# Substitutions in an antibody Fv against a NarL/FixJ family response regulator

The target is a DNA-binding NarL/FixJ family response regulator from Armatimonas.

Target sequence: MSTQPNRITTSCPLTPALKNLLETAVLLRTTNNKILADYLCVSEETVKSGFRRIGQQIQTHSRSETLLHALLQGWVVPPFEFRS

Starting Fv, numbered sequentially along each chain: VH: QVQLVESGGGVVRPGRSLRLSCAASGFTFSSYEMNWVRQAPGKGLEWVAYIGSDGSIKYYRDSVKGRFTISRDDSKNTLYLQMNSLRTEDTAVYYCARAYGVTVRDYHVTLEMDVWGLGTTVTVSS VL: DIVMTQSPLSLSVTPGEPASISCRSSQSLFDDDVVFRLDWYLQKPGHSPQLLIYLMLMRASGVPDRFSGSGSGTEYTLKISRVEAEDVGVYYCMQTLDKSPTFGQGTKLEIK

Folding the sequences together gives this model.
Amino acid sequence: MSTQPNRITTSCPLTPALKNLLETAVLLRTTNNKILADYLCVSEETVKSGFRRIGQQIQTHSRSETLLHALLQGWVVPPFEFRS
Amino acid sequence: QVQLVESGGGVVRPGRSLRLSCAASGFTFSSYEMNWVRQAPGKGLEWVAYIGSDGSIKYYRDSVKGRFTISRDDSKNTLYLQMNSLRTEDTAVYYCARAYGVTVRDYHVTLEMDVWGLGTTVTVSS
Amino acid sequence: DIVMTQSPLSLSVTPGEPASISCRSSQSLFDDDVVFRLDWYLQKPGHSPQLLIYLMLMRASGVPDRFSGSGSGTEYTLKISRVEAEDVGVYYCMQTLDKSPTFGQGTKLEIK
Repeated sequence: MSTQPNRITTSCPLTPALKNLLETAVLLRTTNNKILADYLCVSEETVKSGFRRIGQQIQTHSRSETLLHALLQGWVVPPFEFRS
Repeated sequence: QVQLVESGGGVVRPGRSLRLSCAASGFTFSSYEMNWVRQAPGKGLEWVAYIGSDGSIKYYRDSVKGRFTISRDDSKNTLYLQMNSLRTEDTAVYYCARAYGVTVRDYHVTLEMDVWGLGTTVTVSS
Repeated sequence: DIVMTQSPLSLSVTPGEPASISCRSSQSLFDDDVVFRLDWYLQKPGHSPQLLIYLMLMRASGVPDRFSGSGSGTEYTLKISRVEAEDVGVYYCMQTLDKSPTFGQGTKLEIK
């Protein structure tokens, strides 16, 4: 299923707003448009557009792929539950 | 719409062969890793085989290694499972499932299986 | 192989009440000090499996927020805050830490 080399991190290529979107998704444990939009005080379309732009920039095909990519790259800090 | 449809199941005697197919539509098949998962009657789920998006990396559960071969033809958007030397314990519903891979430098990870097919039934009996 | 052990194997819940399903792994599923490689799936009667939770914590697309995952070390929990009739089926945990993913044996949830 997967191979696991030692963890390697890179500098985040995302704008602060897009990074915050991913951080919020990890915090709330969801990529649901309405939940994220309500929390971030933006429209659902802004959330959808944000994930689309991230996916195009880092070449991912789903929100779950995007989140894992960002976590493994060290761009977003996992919550304490991930780290224990 | 994203869809996976398996075919090729049937009833065969032990020692015989079957080839399963999984037709994909509604997404870029070549970008996804693929899995076969089976479920014996009245039993739980059991992972069978994995193939990477470019087809170069394949993994098998120990009980099928050497007998089953997973493959893909991206030009036909189709995943295959060639099952040779079938045994009664291979009797199950076989599902194909897509997963996505994340490559971080030289580290490749297969994630959750987010889309599953409807399944095709294989019965191996004497 | 990493052994995944679920408990209970069956439970019966009154609609509107919470449910909790446990999964134990024979070794830690913590990968690279970042994530737990633990997924939850639901198989409704007569249907193929569907993803509920990935990376122990994240809800899959379309999964309502009454489903949540948690865990640490080798113990993982799926919670349903208010069980609904549509939640009936068999729940499976699965590890994806190594090359040979393994499922728990399943937990059948029924409505009382």

All structures, and all verdicts on whether binding improves, declines or holds, are computed rather than measured.

## H:Tyr59His

H:Tyr59His, in CDR-H2, is predicted to be harmless but no real gain (H: and L: mark the binder's heavy and light chains; target residues have no prefix). The starting Fv remains the template, the best design so far. Neither version is placed reliably on the target, so the smaller, more polar ring cannot be tied to any contact.

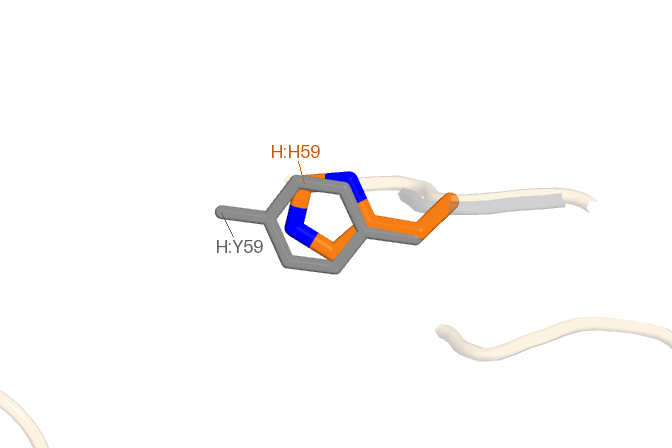
H:Tyr59His, old side chain gray and new orange, with no target residue (otherwise blue) near enough to draw. The close-ups each come from a single predicted structure, whose polar contacts are dashed; the text goes by what most predictions agree on, which may be fewer bonds.

## H:Tyr100Pro

With H:Tyr100Pro in CDR-H3, the modelled interaction gets weaker, and the template stays. Proline removes an aromatic ring and restricts the backbone. Either could matter, but there is no dependable pose to consult.

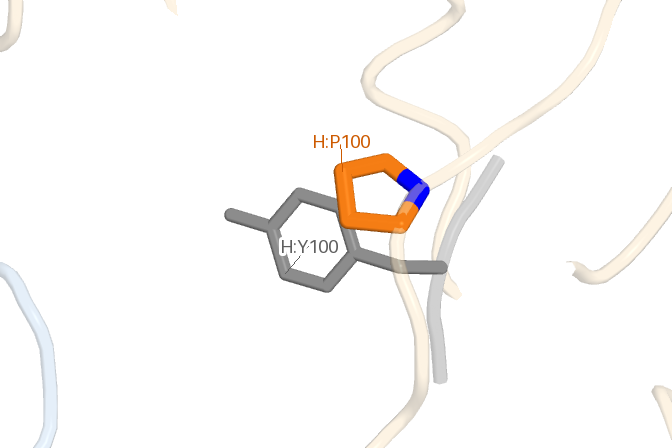
H:Tyr100Pro, with no target residue in drawing range.

## H:Glu112Thr

The CDR-H3 substitution H:Glu112Thr underperforms in silico and is dropped. Threonine is shorter than glutamate and uncharged, so a polar interaction may be lost, although the uncertain docking identifies no partner.

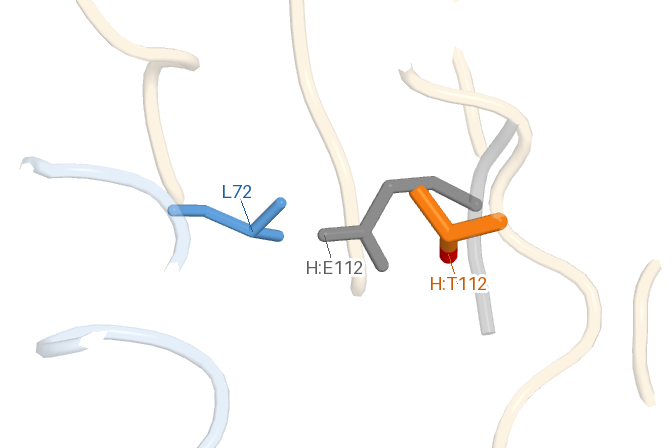
H:Glu112Thr with target Leu72, the old binder laid onto the new pose.

## H:Ser31Thr/H:Tyr100Leu/H:Gly101Asn

Together, H:Ser31Thr/H:Tyr100Leu/H:Gly101Asn are predicted to be harmful, and none is kept. CDR-H1 gains a methyl group, while CDR-H3 gives up a ring and a flexible glycine. The binding mode is unresolved, and the loss cannot be assigned to one change.

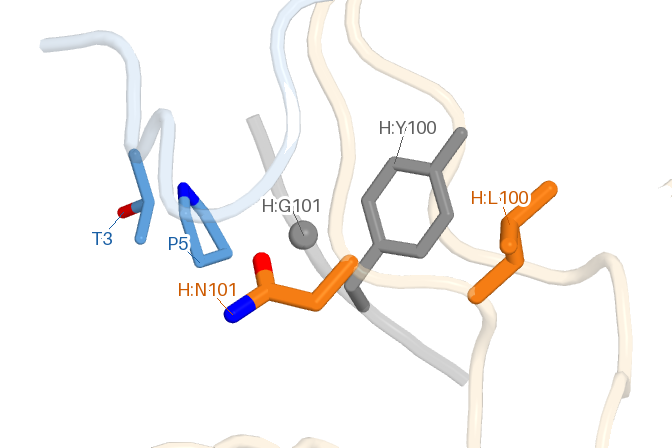
H:Tyr100Leu/H:Gly101Asn with target Thr3 and Pro5.

## H:Tyr32His/H:Val102Thr/H:Thr110Leu

The candidate H:Tyr32His/H:Val102Thr/H:Thr110Leu underperforms the template in silico and is set aside. It shrinks a CDR-H1 ring and moves hydrophobic character within CDR-H3 from position 102 to 110. No trustworthy contacts explain the result.

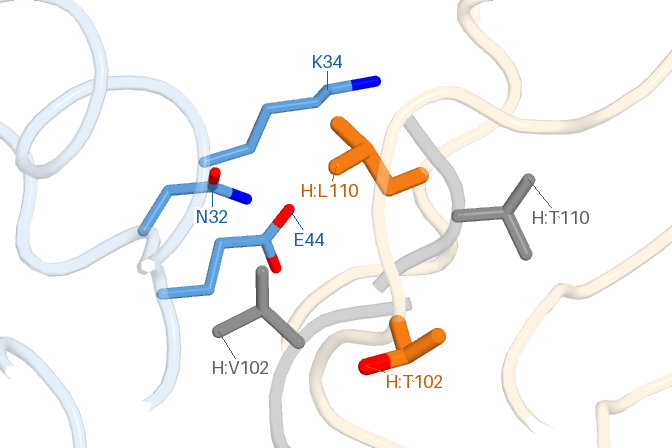
H:Val102Thr/H:Thr110Leu with target Asn32, Lys34 and Glu44.

## H:Val102Arg/H:Val109Leu/L:Tyr54Ser

The modelled interaction weakens with H:Val102Arg/H:Val109Leu/L:Tyr54Ser, leaving the template unchanged. CDR-H3 gains bulk and a positive charge, and the light framework loses an aromatic ring. Poorer hydrophobic packing is conceivable, but the complex is too uncertain to show it.

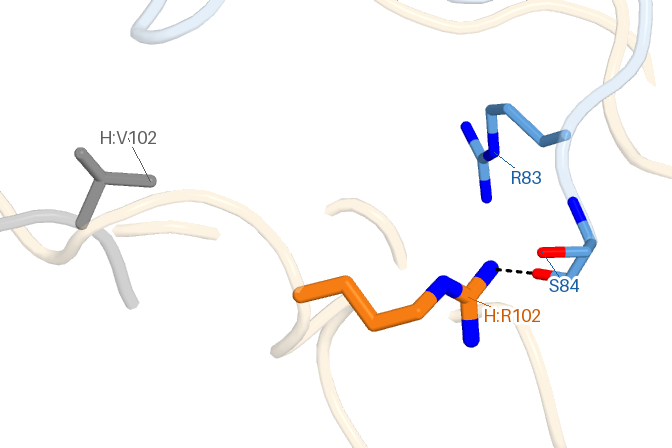
H:Val102Arg with target Arg83 and Ser84.

## H:Tyr107Arg/L:Asp33Asn/L:Val34Gly

H:Tyr107Arg/L:Asp33Asn/L:Val34Gly is predicted to be harmful and is not adopted. Both CDR-H3 and CDR-L1 shift toward positive charge, and glycine may loosen the latter. Without a settled pose, charge and shape are equally plausible causes.

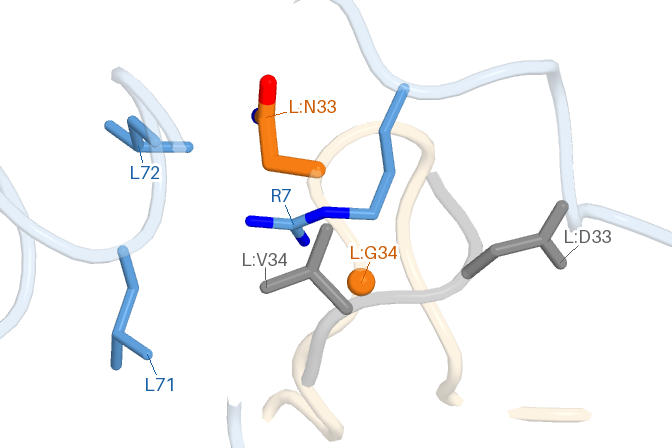
L:Asp33Asn/L:Val34Gly with target Arg7, Leu71 and Leu72.

## H:Tyr50His/H:Arg105Ser/H:Asp106Tyr

Combining H:Tyr50His/H:Arg105Ser/H:Asp106Tyr gives a weaker modelled interaction, so the template holds. Two adjacent charges leave CDR-H3 as a CDR-H2 ring gets smaller. Their target partners, if any, are unknown.

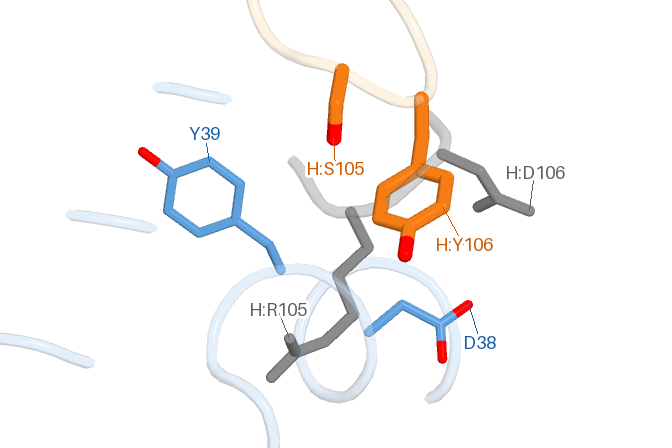
H:Arg105Ser/H:Asp106Tyr with target Asp38 and Tyr39.

## H:Tyr100Leu

On its own, H:Tyr100Leu underperforms in silico and is discarded. Leucine and proline both fall short at this CDR-H3 position, which suggests that tyrosine's ring or hydroxyl matters beyond any backbone effect. That inference rests on the outcomes alone, since the docking is still ambiguous.

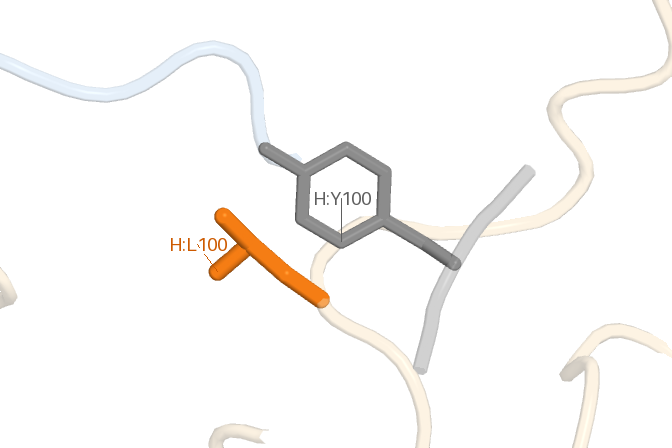
H:Tyr100Leu, with no target residue close enough to show.

## H:Val109Tyr

H:Val109Tyr is predicted to be harmful, and valine stays. A large ring may fit this part of CDR-H3 less well than a compact, branched side chain, though no reliable structure of the complex confirms this.

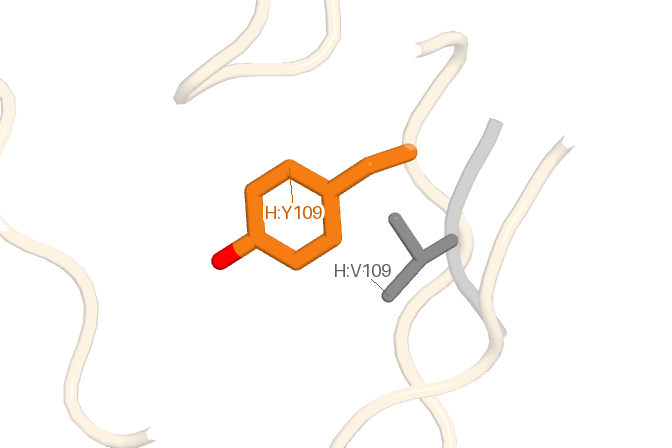
H:Val109Tyr, with the target too distant to draw.

## H:Tyr100Lys/H:Arg105Phe/H:Val109Ser

With H:Tyr100Lys/H:Arg105Phe/H:Val109Ser, all in CDR-H3, the modelled interaction gets weaker and the candidate is dropped. This agrees with a preference for H:Tyr100, but two accompanying changes and an undefined interface leave the cause open.

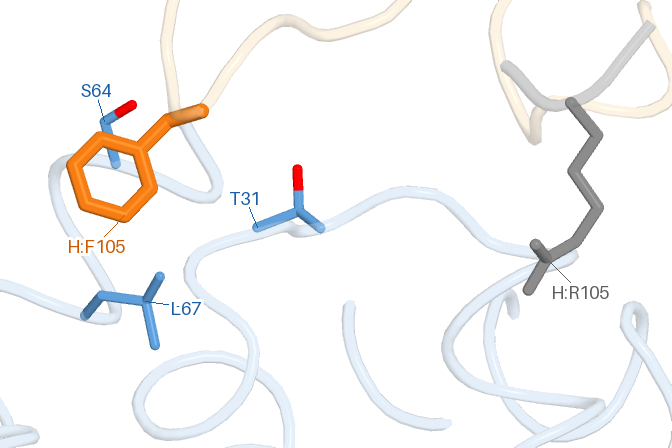
H:Arg105Phe with target Thr31, Ser64 and Leu67.

## H:Tyr59Ile/H:Tyr107Met/H:Val109Leu

In silico, H:Tyr59Ile/H:Tyr107Met/H:Val109Leu underperforms, so the template is retained. Nonaromatic hydrophobic residues replace tyrosines in CDR-H2 and CDR-H3, with no credible contacts to compare. Every candidate altering H:Val109 has fared worse, but only H:Val109Tyr tests that position alone.

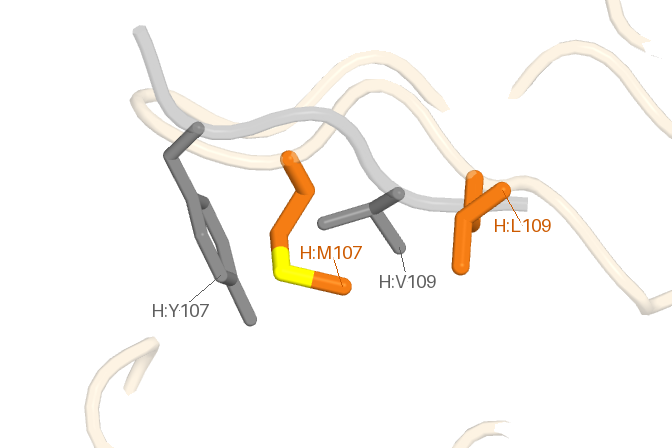
H:Tyr107Met/H:Val109Leu, with no target residue near enough to appear.

## L:Val34Glu

L:Val34Glu weakens the modelled interaction and is not carried forward. It puts another acid directly after three aspartates in CDR-L1. Crowded charge or lost hydrophobic surface could be responsible, but the placement is too doubtful to tell.

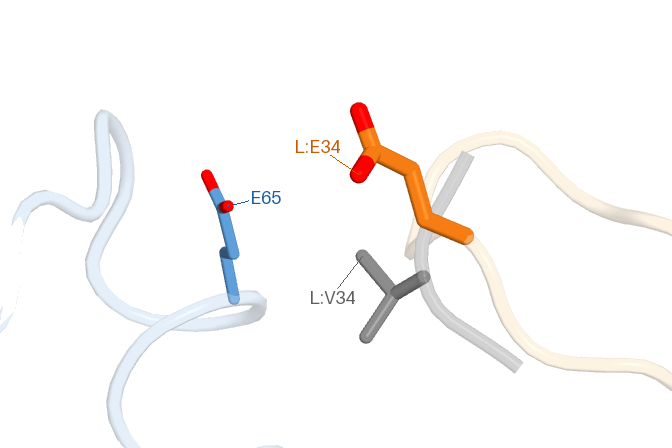
L:Val34Glu with target Glu65.

## L:Asp31Glu/L:Arg37Leu/L:Ser100Pro

L:Asp31Glu/L:Arg37Leu/L:Ser100Pro outperforms the template in silico by a wide margin and replaces it. The Fv now has a defined pose, yet the new residues contribute little direct contact. In CDR-L1, L:Glu31 only brushes target Gln4 and Asn6, and L:Leu37 just reaches target Leu68. L:Pro100, in CDR-L3, has no consistent target partner.

These contacts do not explain so large a gain. Removing a long, charged arginine may let the hydrophobic surface around target Leu68 approach, and proline may reshape CDR-L3. None of the three is tested separately, so the credit belongs to the set.

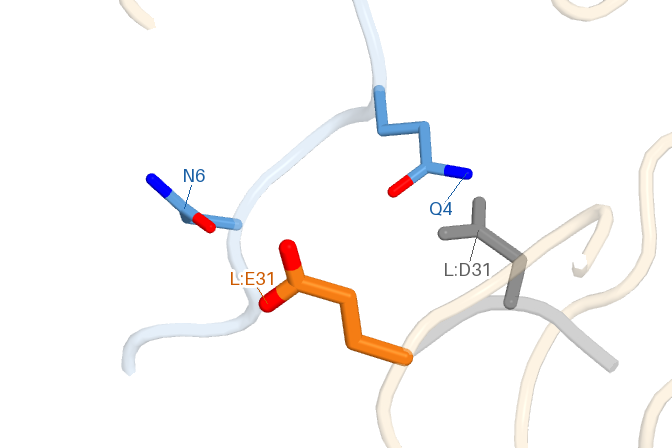
L:Asp31Glu with target Gln4 and Asn6.

## L:Pro101Ser

Added to the new template, L:Pro101Ser is predicted to be very helpful and is kept. Neither proline nor serine makes lasting contact with the target from this CDR-L3 position, and the differences appear elsewhere.

H:Tyr100 gives up its hydrogen bond and packing with target His61 and rests against Ser62 instead. H:Arg105 loses its hydrogen bond to the backbone of target Ile8. Meanwhile, target Phe82 gains packing from L:Leu57 and a main-chain hydrogen bond with L:Gly71.

The effect therefore seems indirect. The template has consecutive prolines at L:100 and L:101, and replacing the second may relax the loop so that the light chain sits better against the target's C-terminal end.

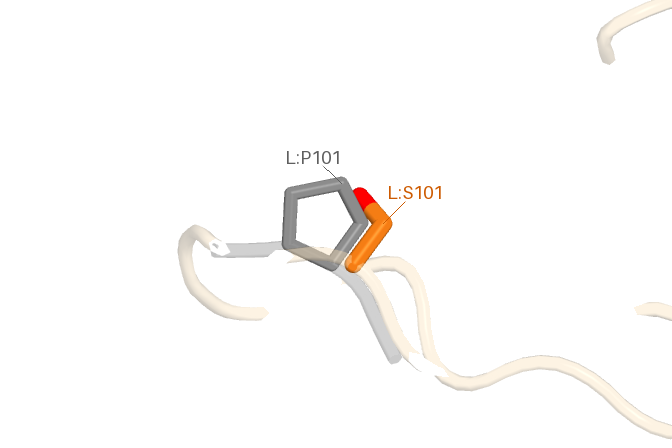
L:Pro101Ser, with no target residue within drawing distance.

## The design with L:Asp31Glu/L:Arg37Leu/L:Ser100Pro/L:Pro101Ser

The best design carries these four light-chain substitutions and the original heavy chain. It far outperforms the starting Fv in silico, and its interface is predicted with confidence.

Final sequence: VH: QVQLVESGGGVVRPGRSLRLSCAASGFTFSSYEMNWVRQAPGKGLEWVAYIGSDGSIKYYRDSVKGRFTISRDDSKNTLYLQMNSLRTEDTAVYYCARAYGVTVRDYHVTLEMDVWGLGTTVTVSS VL: DIVMTQSPLSLSVTPGEPASISCRSSQSLFEDDVVFLLDWYLQKPGHSPQLLIYLMLMRASGVPDRFSGSGSGTEYTLKISRVEAEDVGVYYCMQTLDKPSTFGQGTKLEIK

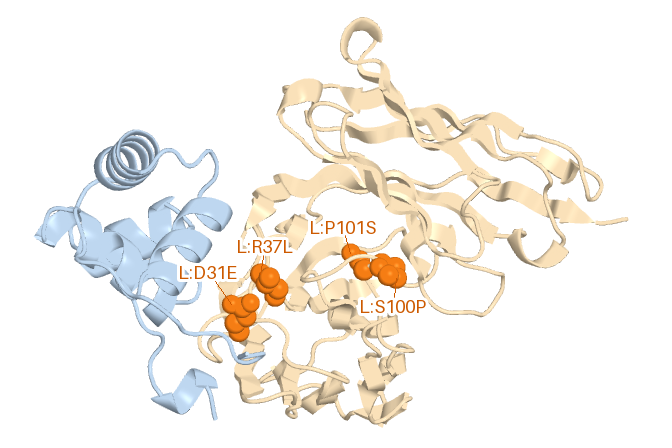
The final complex, with the target pale blue, the binder pale orange and the substituted side chains as orange spheres.

The predictions favor hydrophobic side chains over the target's leucine-rich helix. L:Phe30 lies against Leu72, L:Val35 against Leu71 and Leu72, L:Leu55 against Leu68, and L:Met58 against Leu67 as well as Arg29 and Thr30. From CDR-H3, H:Leu111 covers Ser64, Glu65 and Leu68, and H:Val102 meets Glu65. Nearer the target's C-terminus, L:Val34 and L:Leu57 cover Pro78, while L:Leu57 and the small L:Ser70 contact Phe82.

Around this patch, the model favors tyrosines against target serines (H:Tyr100 on Ser62, L:Tyr54 on Ser64) and acids with specific partners. H:Glu112 hydrogen-bonds to Ser64, and L:Asp32 forms a salt bridge with Arg7. L:Arg59 hydrogen-bonds to the backbone of Leu28, and both leans on Arg29 and pairs with its main chain. The framework backbone also participates, with L:Gly69 bonding to Arg29 and L:Gly71 to Phe82.

The predictions argue against proline or leucine at H:100, threonine at H:112, tyrosine at H:109 and glutamate at L:34, although all were tested before a pose was defined. They favor leaving the contact residues intact and supporting them with L:Glu31, L:Leu37 and L:Pro100 as a set, followed by serine rather than a second proline at L:101.